Target, the gammaproteobacterial addiction module toxin RelE: MYTVRFSKKAEKALKKIDHVMRRRVLQKMENLTINPRNGPNIKTMQGFHNRYRYRIGDFRVVYEVIDSELVVWVLEADWRGNIY

Starting nanobody (VHH), numbered sequentially along the chain: EVQLVESGGGLVQPGGSLTLSCAASGFTLSTSPNAWYRQAPGKKRELVAGIFTDGSTIYMDSVKGRFTISRDNAKNSVYLQMNSLRAEDTAVYYCATIYRPNGEYHVDNLGEDLWGQGTLVTVSS

Predicted complex (target, then binder):
């Protein structure tokens, strides 16, 4: 199975959200252990070969898939629903 | 003790069918994604089928329409029904899941891979 790993940036972002939403996000991200390239709300990022975005409600997770190591490397997690 | 135990492998002719079973003990299977993987000699282990906590499924393209993954929560088991078997399906088949000891999610570790011992499927003409 793929191992999901988090950058320090992504960890900090996830620790800042409320615990109910964090649990929901992490539960959905567990699905990436089986097939990180396909699923509802998963899209490739334009201009990148192996980089994806995963929308979970108004929260967005950006990750890369590293098949040689069977790793999903989570680069960013962001609450993009907020309007300035 | 926490484990997965596969069964149902064997020798079958092309076009035949087999049902693989995977029984979980020491934890609840339905609270995590479950999958069947296979590994042919000299090849990398590959995903065959997965079943998610919401019951939705995914299949590799070469098995779509021939294989069906299912889960029986009352028996704490996951199954792979394999129909229209081909020589290329010959492999050791592994059941796998993510094990979380206390059901807790952590940002530095979503859980540990848990694998069964494997069951051999041989499709021989």
């Amino acid at each position: 199975m793929y191992t999901v790993r988090f950058s320090k940036k992504a960890e900090k972002a996830l620790k800042k959200i409320d615990h109910v939403m964090r649990r929901r996000v992490l539960q959905k991200m567990e699905n990436l252990t089986i097939n990180p390239r396909n699923g509802p709300n998963i899209k490739t990022m334009q201009g990148f070969h192996n980089r994806y975005r995963y929308r979970i409600g108004d929260f967005r997770v950006v990750y890369e898939v590293i098949d040689s190591e069977l790793v999903v490397w989570v680069l960013e997690a962001d609450w993009r629903g907020n309007i300035y | 003790e926490v484990q997965l135990v596969e069964s149902g492998g064997g020798l079958v002719q092309p076009g035949g069918s087999l049902t693989l079973s995977c029984a979980a003990s020491g934890f609840t299977l339905s609270t995590s994604p479950n999958a069947w993987y296979r590994q042919a000699p000299g090849k990398k282990r590959e995903l065959v089928a997965g079943i998610f906590t919401d019951g939705s499924t995914i299949y590799m393209d070469s098995v779509k329409g021939r294989f069906t993954i299912s889960r029986d929560n009352a028996k704490n088991s996951v199954y792979l029904q394999m129909n229209s078997l081909r020589a290329e399906d010959t492999a050791v088949y592994y059941c796998a899941t993510i094990y979380r000891p206390n059901g807790e999610y952590h940002v530095d570790n979503l859980g540990e891979d848990l694998w069964g011992q494997g069951t051999l499927v041989t499709v021989s003409s």

The site combines RelE's N-terminal residues, Met1 to Phe6, with a helical surface that includes Glu11, Leu14 and the stretch from Arg23 to Ile34. The binder's CDR1 and CDR2 gather around target Ile34, while CDR3 reaches across the helices and N-terminus, its Arg100 forming a salt bridge with target Glu30. All structures and binding outcomes here are computed rather than measured. Each mutant is compared with its parent, the best design so far.

## Mutant 1

G50I in CDR2 comes with T97M, I98T and V107W in CDR3. Gly50 and Thr97 graze target Ile34 and Met1, respectively. Ile98 contacts target Met1, Glu30 and Thr33, and Val107 meets target Glu11, Leu14 and Leu26.

Predicted affinity is lower, so the parent stays. The model finds no reliable pose, leaving the cause open.

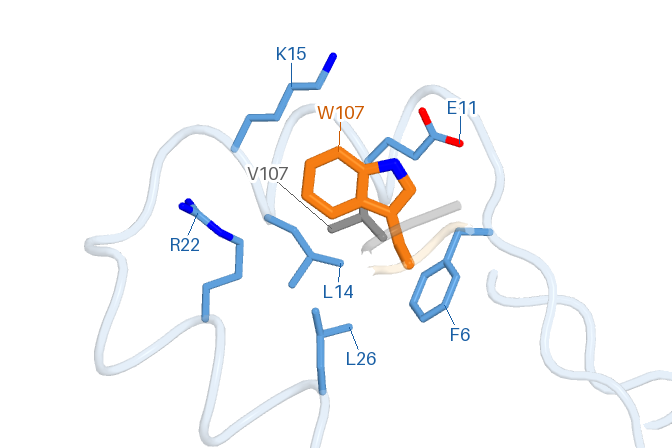
V107W near target Glu11, Leu14 and Leu26, with the old side chain gray, the new one orange and target residues blue. Each close-up shows one of several predicted models, with close polar atoms joined by dashes; a bond that most other predictions lack is treated as absent in the text.

## Mutant 2

F52Y and T53P alter CDR2, where Phe52 rests against target Asn31 and Ile34 and Thr53 has no lasting contact.

The pair is predicted to strengthen binding and is carried forward. Tyr52 keeps the same partners, Pro53 brushes target Asn31, and binder Asp113 gains a hydrogen bond to the target's Met1 backbone. Tyrosine may suit this partly polar patch, or proline may steady the loop.

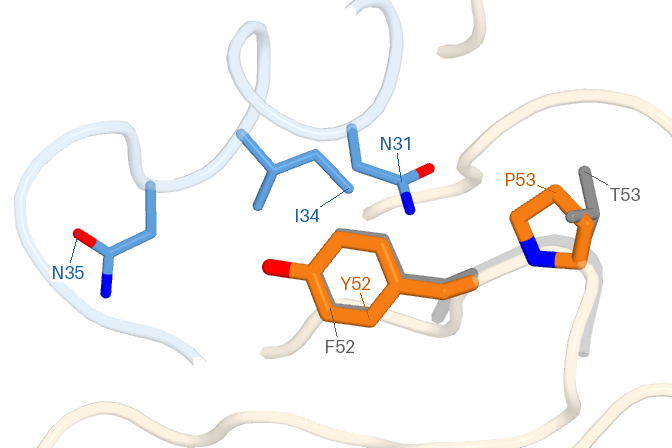
F52Y and T53P beside target Asn31, Ile34 and Asn35.

## Mutant 3

I58N replaces a CDR2 residue lying against target Asn35, and D108T a CDR3 residue with no steady partner.

Predicted affinity is about the same, and the parent stays. Asn58 only skims target Asn35 and Asn38, as Thr108 does target Glu11, suggesting that the isoleucine's packing is dispensable.

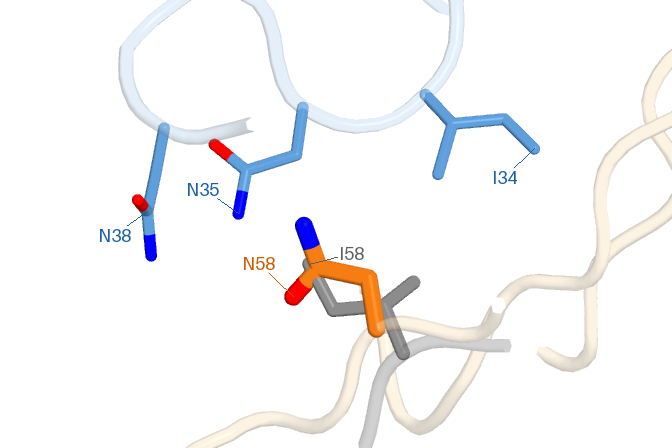
I58N near target Ile34, Asn35 and Asn38.

## Mutant 4

I98K and D113S both fall in CDR3. Ile98 touches target Met1, Glu30 and Thr33, while Asp113 contacts target Met1 and hydrogen-bonds to its backbone.

Binding is predicted to be essentially unchanged, and neither mutation is kept. Lys98 retains those partners and adds a hydrogen bond to the target's Tyr2 backbone, while Ser113 loses the Met1 bond. Gain and loss may cancel.

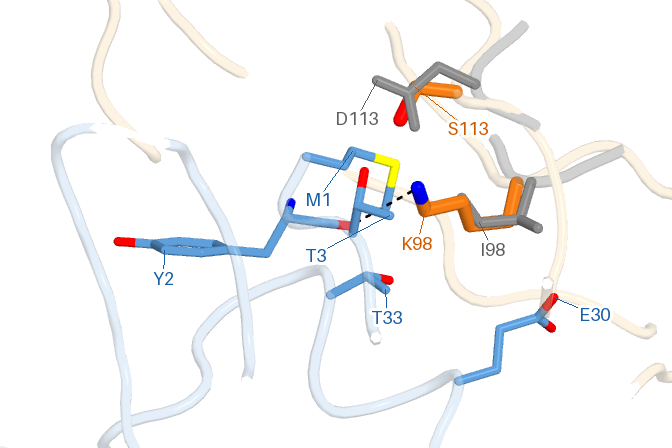
I98K and D113S around target Met1, Tyr2 and Glu30.

## Mutant 5

P33N in CDR1 accompanies Y52T. Binder Pro33 sits against target Glu30 and Ile34, and Tyr52 against target Asn31 and Ile34.

This is a far poorer predicted binder. Asn33 hydrogen-bonds to target Glu30 and Asn31, but Thr52 scarcely reaches Asn31 and leaves Ile34. The new polar contacts apparently cannot make up for the lost ring packing.

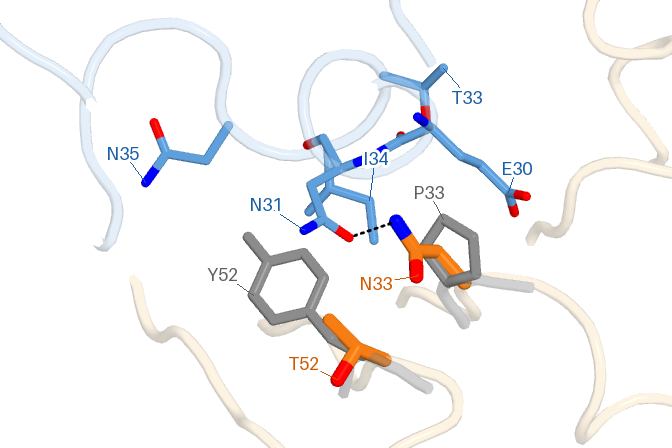
P33N and Y52T beside target Glu30, Asn31 and Ile34.

## Mutant 6

P33H, Y52L, I98R and V107K span all three CDRs. Binder Pro33, Tyr52 and Ile98 together cover target Met1, Glu30, Asn31, Thr33 and Ile34. Val107 touches target Phe6, Glu11 and Leu14.

The set is predicted to weaken binding greatly. No dependable pose emerges, so contacts cannot identify the culprit.

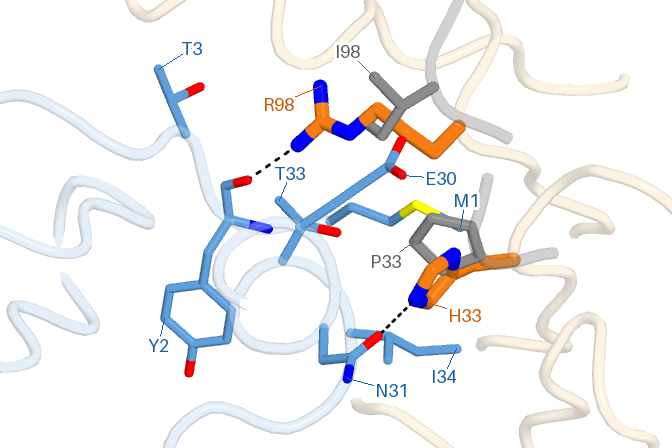
P33H and I98R near target Met1, Glu30 and Ile34.

## Mutant 7

I58V and L110T shorten two side chains. Ile58 contacts target Asn35, and Leu110 in CDR3 lies against target Val4, Phe6, Leu26 and Met29.

The mutant is expected to be a stronger binder and becomes the parent. Val58 still meets Asn35, while Thr110 keeps only Val4. Reduced packing does not explain the gain, though a β-branched threonine may sit well alongside the target's strand.

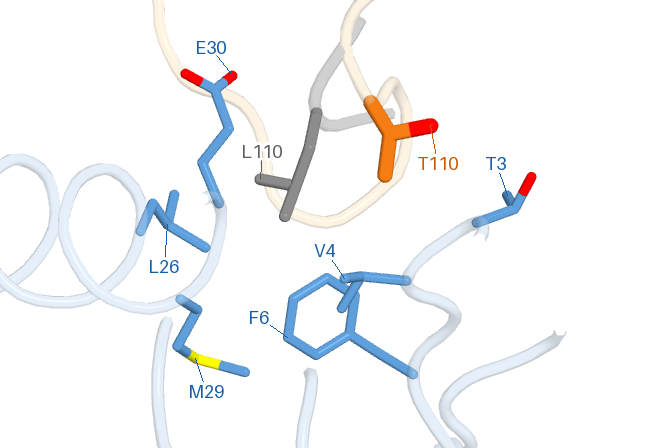
L110T among target Val4, Phe6, Leu26 and Met29.

## Mutant 8

D108T, N109S, E112Y and D113Q make CDR3 less acidic. Asp108 sits near the like-charged target Glu11, Asn109 and Glu112 lack steady contacts, and Asp113 hydrogen-bonds to the target's Met1 backbone.

Predicted affinity is higher, and all four are carried forward. Gln113 hydrogen-bonds to target Thr3 and the backbone of Met1 and Tyr2, while Thr108 grazes target Glu11 and Lys15. Ser109 and Tyr112 remain unengaged. Binder Tyr105 gains a hydrogen bond to target Gln27, as binder Ser32 and Gly103 lose theirs to target Glu30 and Arg23. Glutamine's ability to both donate and accept hydrogen bonds plausibly helps, as may reduced repulsion, but neither effect is isolated.

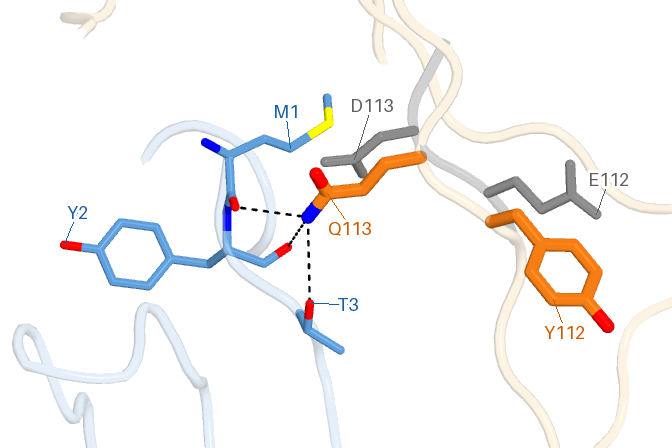
D113Q and E112Y with target Met1, Tyr2 and Thr3.

## Mutant 9

The mutations are T31S, Y52K, Y105D and V107L. Binder Thr31 (through its backbone) and Tyr105 hydrogen-bond to target Gln27, and Tyr105 also covers target Arg23, Leu26 and Glu30. Tyr52 contacts target Asn31 and Ile34, and Val107 target Leu14, Lys15 and Arg22.

Predicted affinity is much lower. Ser31 disengages, Lys52 loses Ile34, and Asp105 merely brushes Leu26, although Leu107 stays packed. Trading both aromatic rings for charges is the likely cost.

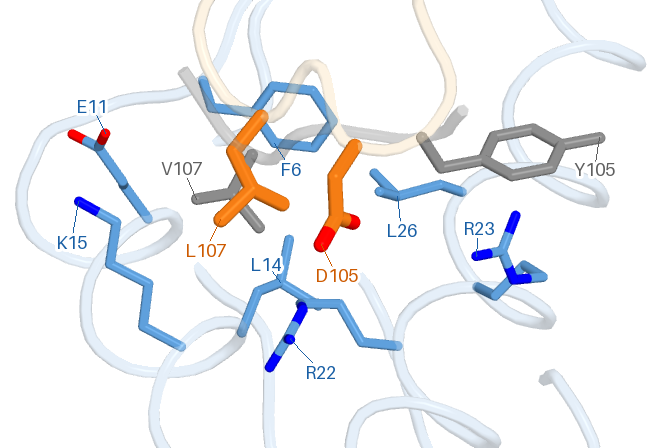
V107L and Y105D near target Leu14, Lys15, Arg23 and Leu26.

## Mutant 10

Y52L and T108L replace the ring on target Asn31 and Ile34 and a residue grazing target Glu11 and Lys15.

The result is expected to be a much weaker binder. Leu52 keeps its partners and adds target Glu30, and Leu108 stays peripheral. However, binder Ala35 loses target Ile34, and Ile98 and Arg100 lose their packing against Glu30. Leucine may seat this helix differently than tyrosine does.

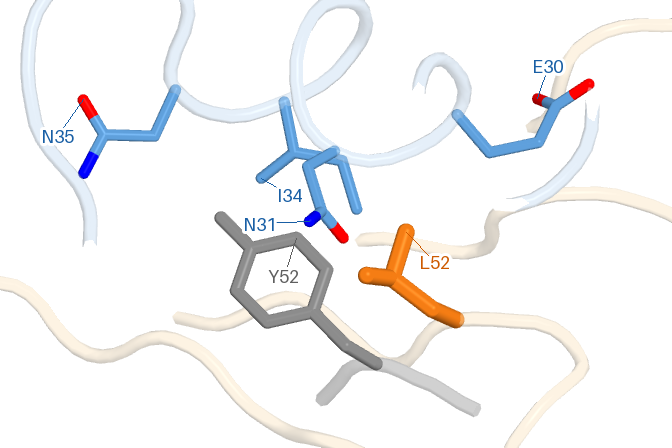
Y52L beside target Glu30, Asn31 and Ile34.

## Mutant 11

S32Y and P53M enlarge lightly engaged residues: Ser32 in CDR1 skims target Glu30, and Pro53 target Gln27 and Asn31.

Together they are predicted to weaken binding. Tyr32 gains nothing, and Met53 settles against Gln27, which loses its hydrogen bond to binder Tyr105. That loss, or a more flexible CDR2, could be responsible.

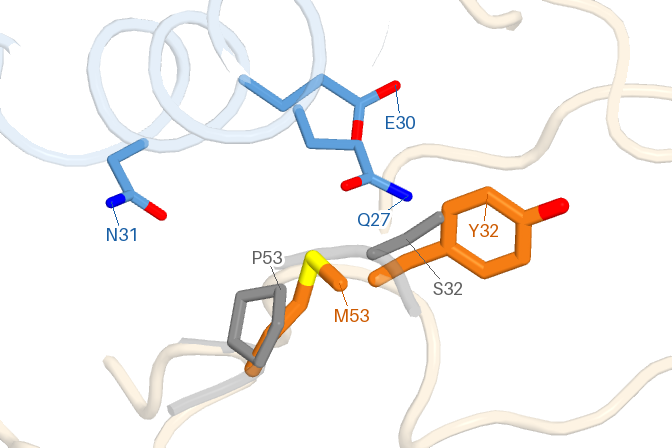
P53M and S32Y near target Gln27, Glu30 and Asn31.

## Mutant 12

The reversions Y52F and T110L join E104R and V107I. Tyr52 touches target Asn31 and Ile34, Glu104 has no steady partner, and Val107 meets target Leu14, Lys15 and Arg22. In this parent, Thr110 contacts target Val4 and Phe6 and hydrogen-bonds to the Val4 backbone.

Predicted affinity is far lower. Phe52 keeps its partners, Arg104 stays free, and Ile107 exchanges target Arg22 for Glu11. Leu110 packs more widely but loses the backbone bond, and binder Gln113 loses its bonds to target Tyr2 and Thr3. A loosened grip on the N-terminal strand probably contributes.

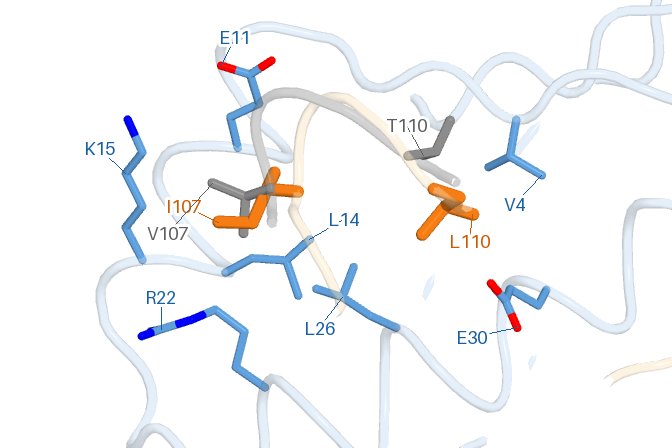
V107I and T110L among target Val4, Leu14, Lys15 and Leu26.

## Mutant 13

P33V changes the residue against target Glu30, Asn31 and Ile34, and V107Y the one against target Leu14, Lys15 and Arg22.

This is a comparable predicted binder, so the parent stays. Val33 preserves the packing and adds a backbone hydrogen bond to Glu30, and Tyr107 also reaches target Phe6 and Glu11. Those gains may be offset by binder Tyr105 losing its bond to target Gln27 and, along with Arg100, its packing against Glu30.

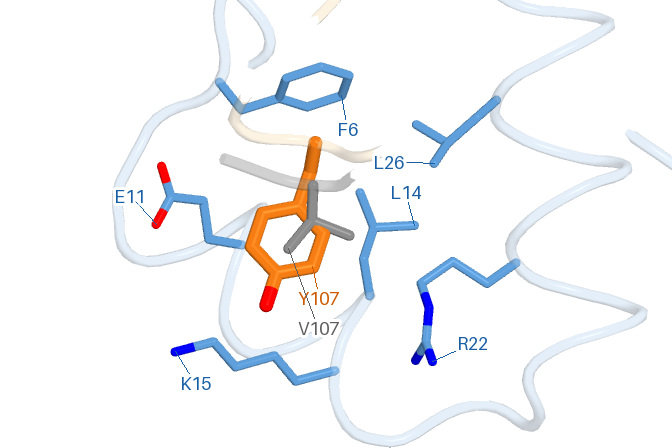
V107Y among target Phe6, Glu11, Leu14, Lys15 and Arg22.

## Mutant 14

T31A and A35I in CDR1 come with T108E and G111Y in CDR3. The backbone of binder Thr31 bonds to target Gln27, and Ala35 touches target Ile34. Thr108 skims target Glu11 and Lys15, and Gly111 target Glu30.

The combination is predicted to weaken binding sharply. Ala31 loses the bond, Glu108 brings negative charge near Glu11, and Tyr111 makes only glancing contacts. Ile35 reaches target Met1, while binder Ala96 loses Met1 and Gln113 its bond to target Tyr2. Repulsion and crowding at the N-terminus are both plausible.

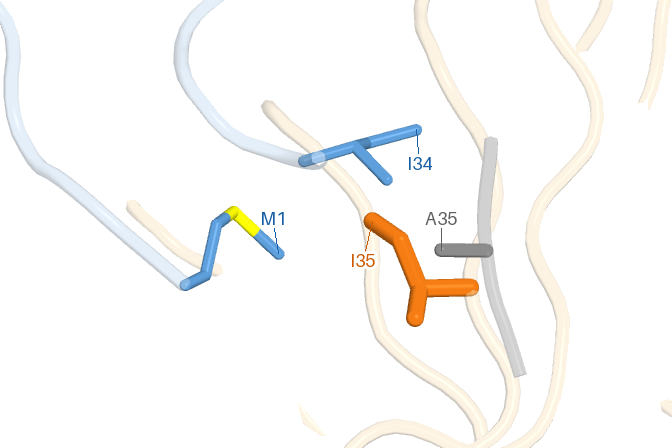
A35I with target Met1 and Ile34.

## Mutant 15

Here the mutations are T31R, Y52F, V58D and Q113P. Binder Thr31 bonds to target Gln27, Tyr52 covers target Asn31 and Ile34, Val58 meets target Asn35, and Gln113 bonds to target Met1, Tyr2 and Thr3.

The mutant is a poorer predicted binder. Phe52 keeps its partners and Asp58 hydrogen-bonds to Asn35, but Arg31 approaches the like-charged target Arg23, and Pro113 touches Met1 and Thr3 without bonding. The repulsion and missing bonds may outweigh the gain.

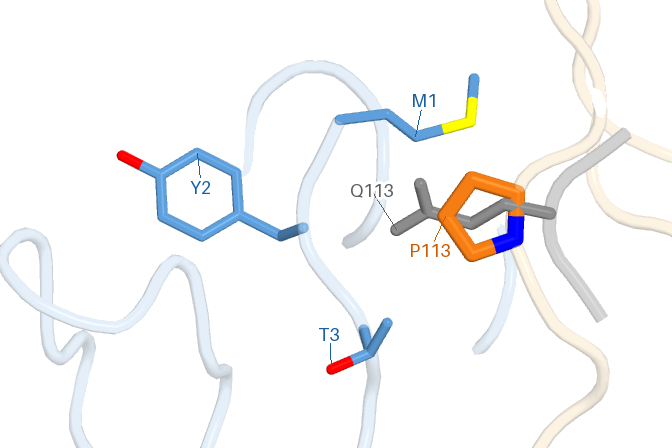
Q113P beside target Met1, Tyr2 and Thr3.

## Mutant 16

T108D and T110L restore starting residues. Thr108 grazes target Glu11 and Lys15, while Thr110 contacts target Val4 and Phe6 and bonds to the Val4 backbone.

Predicted affinity is lower. Asp108 has no stable contact, and Leu110 hardly reaches Val4. Since D108T was part of the neutral third mutant, losing Thr110 seems the likelier cause.

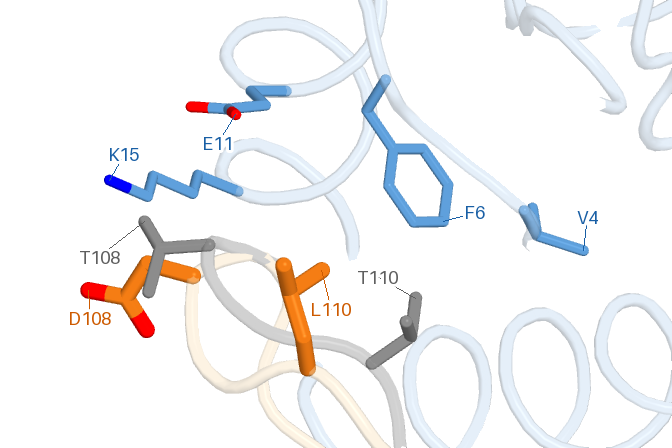
T110L and T108D near target Val4, Phe6, Glu11 and Lys15.

## Mutant 17

P33A and Y105L replace two rings. Binder Pro33 contacts target Glu30, Asn31 and Ile34, and Tyr105 lies along target Arg23, Leu26, Gln27 and Glu30.

This one is expected to be a weaker binder. Ala33 keeps only Ile34, and Leu105 now meets target Val4, Phe6 and Leu26, without the Gln27 hydrogen bond. Thinner coverage of the helix probably accounts for it.

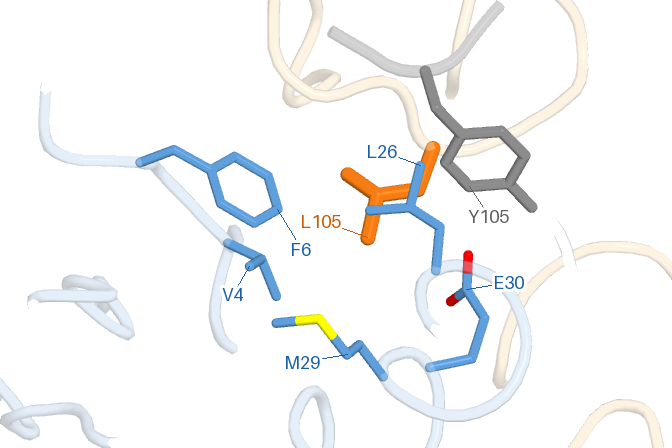
Y105L near target Val4, Phe6 and Leu26, with the old binder laid onto the new pose.

## Mutant 18

P33S and Y52F alter residues that both touch target Asn31 and Ile34, with Pro33 also against target Glu30.

The pair is predicted to weaken binding greatly. Binder Ser33 hydrogen-bonds to target Glu30 and Thr33, and Phe52 keeps its partners, but binder Ile98 and Arg100 lose their packing against Glu30. As with asparagine, polar bonds at position 33 seem a poor substitute for compact packing. The missing tyrosine hydroxyl may matter too.

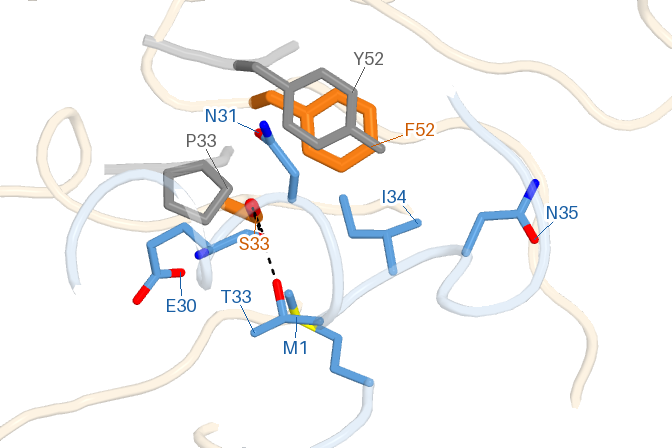
P33S and Y52F beside target Glu30, Asn31, Thr33 and Ile34.

## The best design and what RelE favors

Mutant 8 is the best overall, a far better predicted binder than the start. It carries F52Y, T53P, I58V, D108T, N109S, L110T, E112Y and D113Q.

Final sequence: EVQLVESGGGLVQPGGSLTLSCAASGFTLSTSPNAWYRQAPGKKRELVAGIYPDGSTVYMDSVKGRFTISRDNAKNSVYLQMNSLRAEDTAVYYCATIYRPNGEYHVTSTGYQLWGQGTLVTVSS

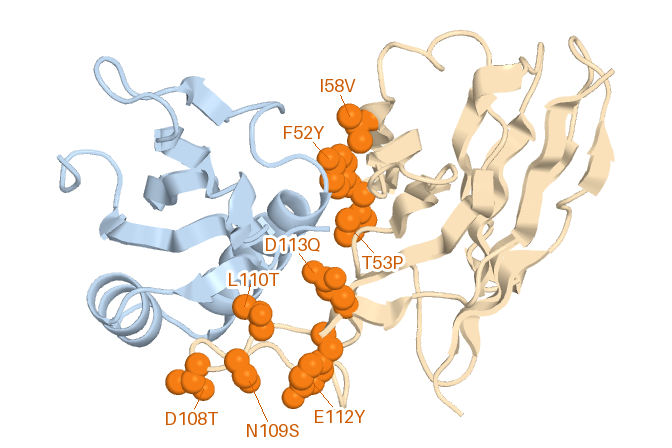
The final complex, with the target pale blue, the binder pale orange and side chains that differ from the start as orange spheres.

No mutation was tried alone, so preferences at single positions are inferred. Along the target helix ending at Ile34, the predictions favor a compact nonpolar residue at binder position 33 (proline or valine) and tyrosines at 52 and 105. Every mutant that replaces Tyr52 has lower predicted affinity, even with phenylalanine, although the contacts show no specific role for the hydroxyl. Binder Arg100 and Asp54 add salt bridges to target Glu30 and Lys28, respectively.

At the target's N-terminus, the predictions favor neutral side chains that hydrogen-bond to backbone, namely binder Thr110 and Gln113, with binder Tyr37, Ala96 and Trp115 surrounding target Met1. Valine at 107 covers target Leu14, and tyrosine appears tolerated there. The predictions argue against placing like charges near target Glu11 or Arg23, returning to leucine at 110, or trading the rings at 33, 52 and 105 for small polar or charged side chains.